# Designing a minibinder for a Nonomuraea hemerythrin domain

The site on this hemerythrin domain-containing protein from Nonomuraea spiralis posed a problem of mixed chemistry. Its helices presented phenylalanines and leucines among histidines and acidic residues, so a binder had to cover nonpolar surface while finding partners for the polar groups beside it.

Target sequence: MRDLRTHCLTFCSALTTHHTGEDDTAFPVLAAEFPDLRPVLEELRRDHVQVAALMRSLETLLSDDSPPDRDVRTELDTLSALLESHFTYEEKRIATALDSLPPSTWTTPTFLNP

Starting binder, 67 residues: SLKKMLMAHKLFRAYLKFIRPMAAASPEEEKAFNELKEVVREIDPGARVDNAEEMRKAFQKLSNALA

Here is the predicted structure of the unmutated complex.
């Protein structure tokens, strides 16, 4: 039940899929439709690079048969801190930018229309 | 969509909060599991999440649906 390795790998895979979808689809759509967001989207892409590096470090650590618990905790704490900062920034800046848009933009883009 | 992004972030935060105490063998794991269960059921009220393996599978399914 306490298969920390499996849970960590499951999380990293899901997060990679989420960020890849943003990088490949959602962010390009937002950048084309809302040019003022482009600097924010560039910063978010840089965060995704840092997150990916931390995930690779964690995955490498977990490939060891007996990784030190302290090292795994440190990696998870580091990843958690980066993700909290990243998610908070993303949510704040994207929501703020979308609130400033004219009403006509609310009926066209897929990202704005769930 | 914005709603999917917000829900995905909420799910990711809750799952990471659940797996961090596993590394520490911390008593906070049970509390974090229950908080994650609330998030999962907000997204999918019928989810079967009575143990850690069911939770992992639910997380995987829902994170893909929110991608």

The binder laid its first helix along the site, with support from its third. Nothing was assayed: all structures and effects on binding were a model's predictions. Each variant was made from, and compared with, the best design so far, called the template.

## 1. F12L

With F12L, predicted affinity rose, and the variant became the template. Midway along the binder's first helix, leucine kept the phenylalanine's contacts with target Phe11, Ala14, Leu15, His18 and Phe87, while binder His9 gained packing against target His18. The smaller hydrophobic side chain may have let the helix settle more closely.

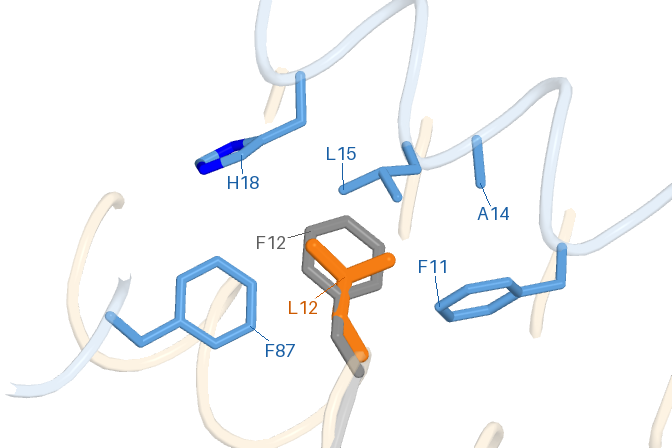
F12L, with the old side chain in gray, the new one in orange, and target Phe11, Ala14, Leu15, His18 and Phe87 in blue. Here and below, any dashes link polar atoms that lie close in one sampled model; the text follows the consensus of the predictions, so the two can differ.

## 2. L2I/R56A

The L2I/R56A variant was predicted to bind far worse. Binder Ile2 still reached target Leu98 but lost leucine's packing and backbone hydrogen bond with target Phe111. In the third helix, Ala56 gave up arginine's hydrogen bond to target Thr10 and only grazed the surface. Either loss could have been responsible.

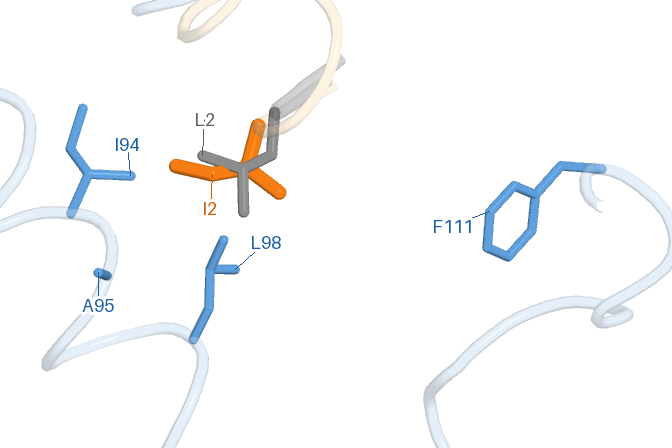
L2I beside target Ile94, Ala95, Leu98 and Phe111.

## 3. S1A

S1A lowered predicted affinity sharply. The binder's terminal serine had hydrogen-bonded to the backbone of target Asn113 and touched Pro114. Alanine lay against target Leu112 instead, and binder Leu2 and Met5 both left target Phe111. The hydroxyl may have helped hold the target's tail in place.

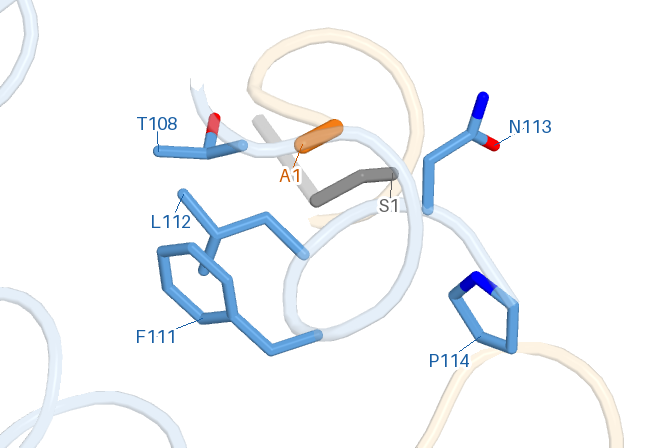
S1A with target Phe111, Leu112, Asn113 and Pro114.

## 4. M22I

Predicted affinity fell steeply with M22I. Near the end of the binder's first helix, isoleucine met target Leu4 and His7 just as methionine had, so local contacts did not explain the fall. At the opposite end, binder Ser1 and Leu2 lost their hold on target Pro114 and Phe111.

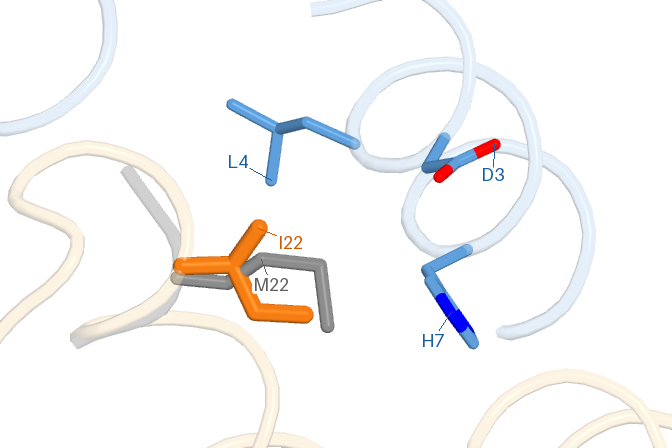
M22I near target Asp3, Leu4 and His7.

## 5. M55L

The M55L variant was predicted to bind worse. Neither side chain at this third-helix position made steady contact with the target, yet binder Leu2 and Met5 came away from target Phe111. Any effect was probably indirect, perhaps through the binder's internal packing.

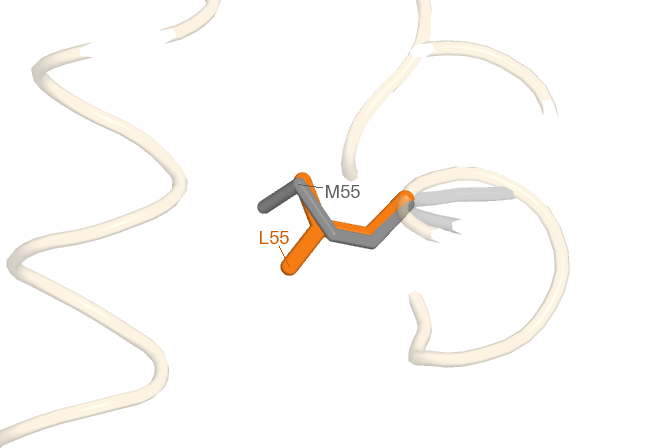
M55L, with no target residue close enough to be drawn.

## 6. L16R

L16R brought a large fall in predicted affinity. Arginine kept leucine's contacts with target Phe11 and Ser80 and added a salt bridge to target Glu84, but binder Arg20, one turn along, lost its hydrogen bond to target Ser80. The new bridge apparently did not repay that loss or the cost of placing charge beside nonpolar surface.

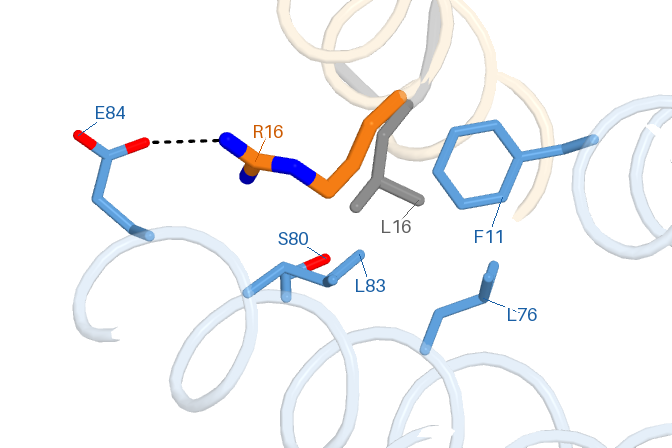
L16R among target Phe11, Leu76, Ser80, Leu83 and Glu84.

## 7. S1L/I19R

With S1L/I19R, the design was predicted to bind much worse. Binder Leu1 moved to target Ala26 and Val29, giving up serine's hydrogen bond to the tail. Binder Arg19 traded isoleucine's contacts with target His7, Cys8 and Phe11 for Leu76 and a salt bridge to Asp77. The costs of the two mutations could not be separated.

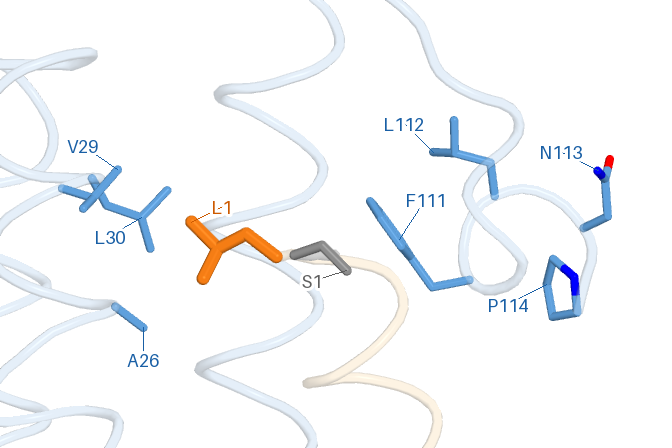
S1L with target Ala26, Val29, Asn113 and Pro114.

## 8. Y15N

Predicted affinity dropped greatly with Y15N. In the first helix, asparagine preserved the hydrogen bond to target His7 and contact with Phe11, but lost tyrosine's packing against His7, and the binder shifted on the target. This suggested that the ring's bulk mattered beyond the hydrogen bond.

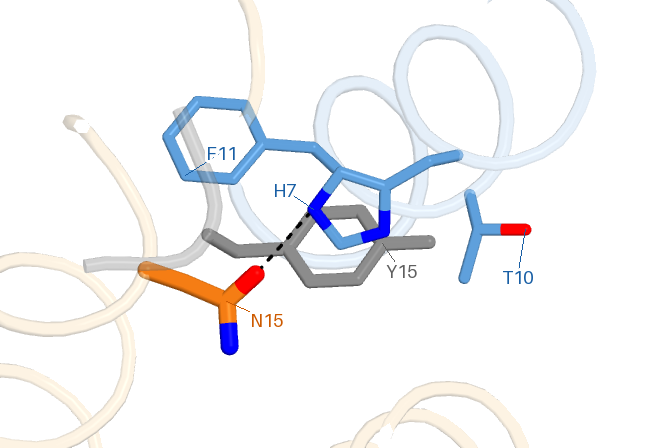
Y15N beside target His7, Thr10 and Phe11.

## 9. S63T

S63T was predicted to bind better and was carried forward. Serine, late in the binder's third helix, had only brushed target Ala14, whereas threonine rested against it. The added methyl group plausibly filled a small gap at the edge of the nonpolar patch.

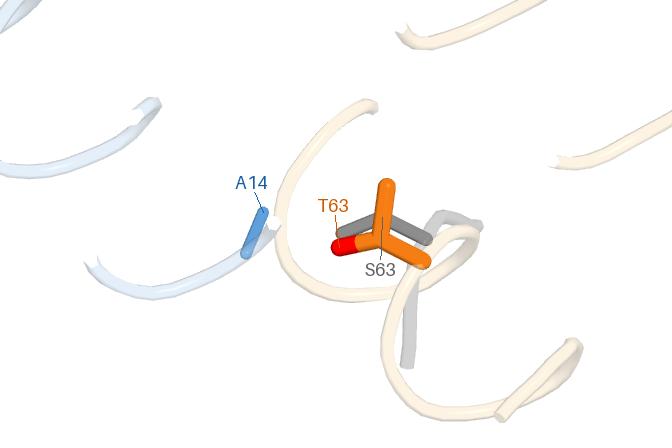
S63T next to target Ala14.

## 10. F18R/A52Q

The F18R/A52Q pair cut predicted affinity severely. Binder Phe18 had leaned on target His7, but arginine found no lasting partner. Binder Gln52, like alanine, hardly reached that histidine, and binder Arg56 lost its hydrogen bond to target Thr10. Losing the ring was a plausible cause, though neither mutation was tried alone.

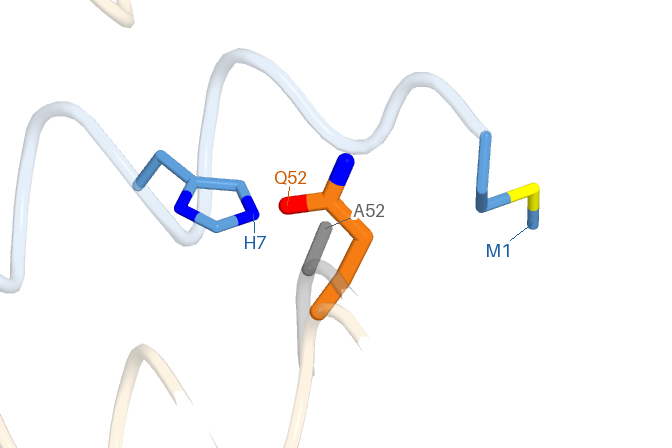
A52Q near target Met1 and His7.

## 11. K3E/F18W

K3E/F18W left predicted affinity about the same, and the template was kept. Binder position 3 made no steady target contact with either charge, while Trp18 retained phenylalanine's contact with target His7. Another aromatic residue therefore seemed tolerable, although hydrogen bonds to target Phe111 and Thr10 were lost elsewhere.

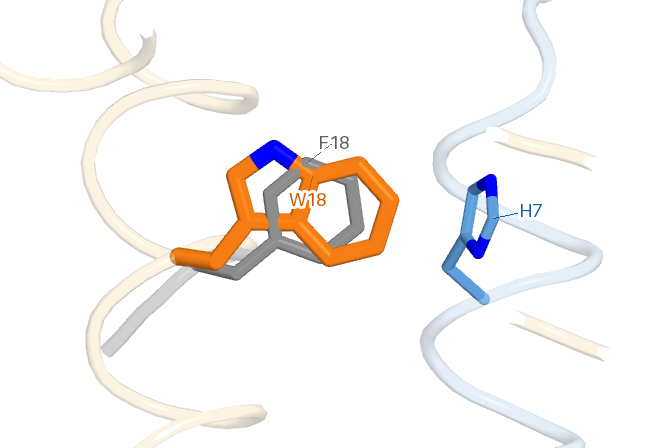
F18W beside target His7.

## 12. M22I

M22I, now on the template containing Thr63, was predicted to bind far worse. Isoleucine kept contact with target Leu4 but lost His7, and binder Arg20 no longer packed against target Asp77. The shorter, branched side chain may have fitted less readily than flexible methionine.

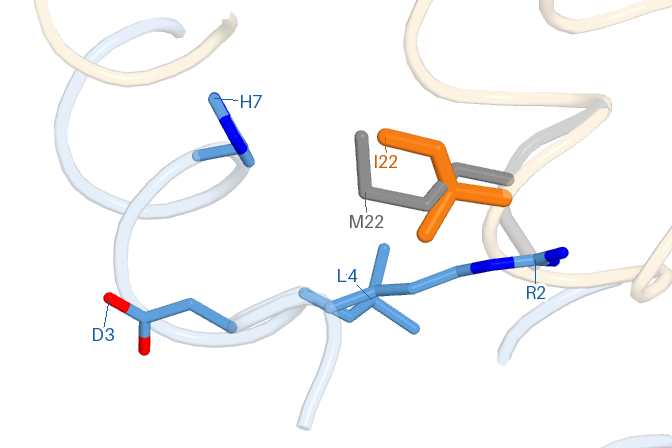
M22I with target Arg2, Asp3, Leu4 and His7.

## 13. M22I/A52E

Predicted affinity rose with M22I/A52E, and both mutations entered the template. Where alanine had scarcely touched target His7, Glu52 in the binder's third helix hydrogen-bonded to it and formed a salt bridge with target Arg2. Binder Ile22 lay against target Arg2 and Leu4, and binder Glu29 also bridged to Arg2. Because variant 12 differed only in lacking A52E, the glutamate accounted for the reversal, probably by holding the target's N-terminus. Whether Ile22 added anything remained unknown.

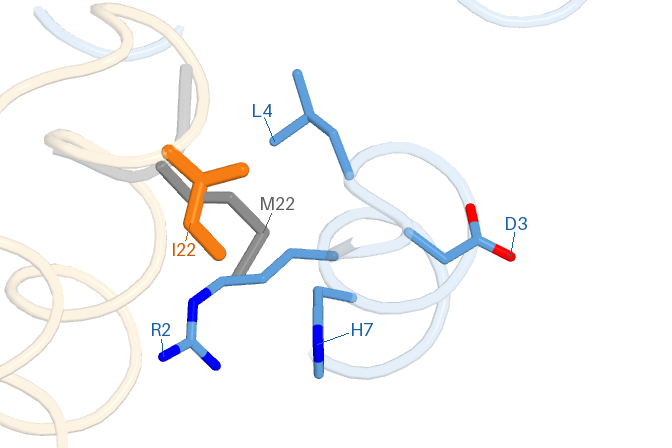
M22I in the double variant, with target Arg2, Asp3, Leu4 and His7.

## 14. F18W/E52K

The F18W/E52K variant was predicted to bind worse. Binder Lys52 lost glutamate's salt bridge to target Arg2 and hydrogen bond to His7. Binder Trp18 still met that histidine, but positions 18, 22 and 29 all lost the arginine. Since F18W had seemed tolerable earlier, charge reversal was the likelier cause.

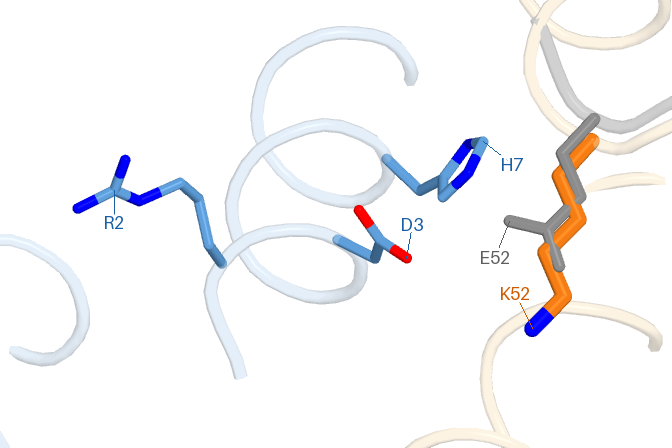
E52K near target Arg2, Asp3 and His7.

## 15. L12K/R56K

With L12K/R56K, predicted affinity fell a long way. Binder Lys12 lost target Ala14 and brought a charge among target Phe11, Leu15 and Phe87. Binder Lys56 kept arginine's contacts with target Thr6 and Thr10 and added His7. Burying a charge at position 12 seemed the greater liability, though it was not isolated.

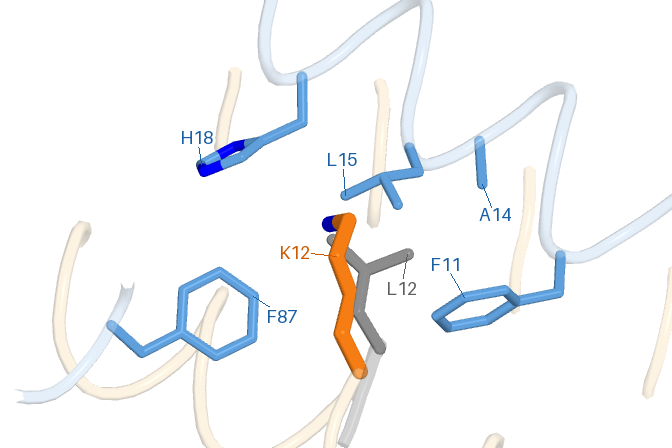
L12K among target Phe11, Ala14, Leu15, His18 and Phe87.

## 16. A8V/F59L

A8V/F59L was predicted to bind much worse. Binder Val8 made fuller contact with target His18 than alanine had, while Leu59 in the third helix kept target Thr10 and Ala14 but lost Phe11. Contacts with target Phe111 also disappeared. Crowding by valine, loss of the ring, or both could have contributed.

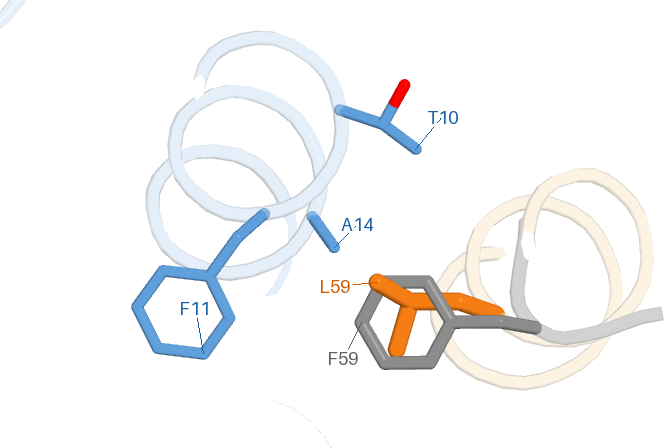
F59L beside target Thr10, Phe11 and Ala14.

## 17. P21A/D50R

P21A/D50R raised predicted affinity and became the template. Neither binder position touched the target steadily before or after, so contacts did not explain the gain. Removing proline may have steadied the first helix, or the charge change in the loop at position 50 may have helped.

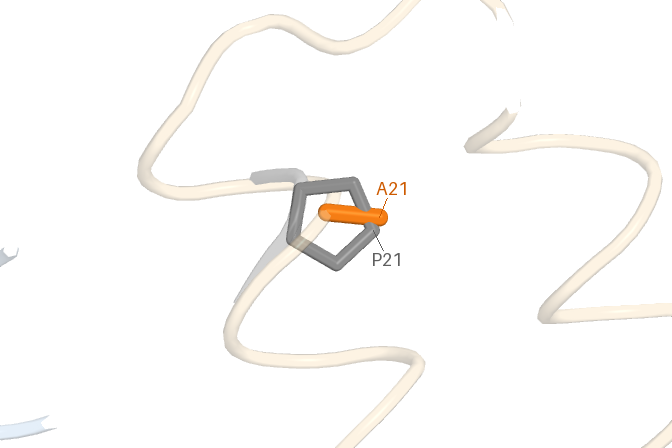
P21A, with no target residue near enough to be drawn.

## The resulting design and what the target favored

Variant 17 was the best overall. It carried F12L/P21A/M22I/D50R/A52E/S63T and was predicted to bind far better than the start, with a confidently modelled interface.

Final sequence: SLKKMLMAHKLLRAYLKFIRAIAAASPEEEKAFNELKEVVREIDPGARVRNEEEMRKAFQKLTNALA

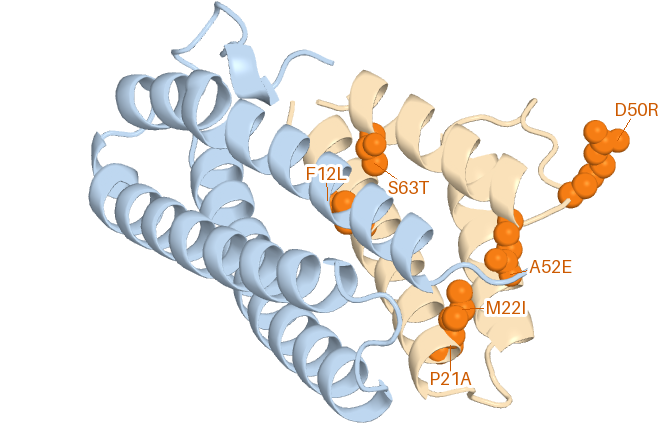
The final complex, with the target in pale blue, the binder in pale orange, and side chains that differ from the start as orange spheres.

The predictions favored a hydrophobic center around target Phe11, supplied by binder Leu12, Tyr15, Leu16, Ile19 and Phe59. Leucine was preferred to phenylalanine at position 12, tyrosine to asparagine at 15, and threonine to serine at 63, against target Ala14. Alongside these, binder His9, Arg13 and Arg20 gave polar partners to target His18, Glu91, Glu84 and Asp77, though they were never mutated.

At the ends of the interface, the predictions favored binder Ser1, and probably Leu2, against the target's tail, and glutamate at position 52 facing target Arg2 and His7. They disfavored positive charge in the hydrophobic center, even when it made a salt bridge; the evidence was direct at binder position 16 and came from paired mutations at 12 and 19. They also weighed against Leu55, against Ile22 without Glu52 and, less certainly, against removing the binder's aromatic rings at 18 and 59.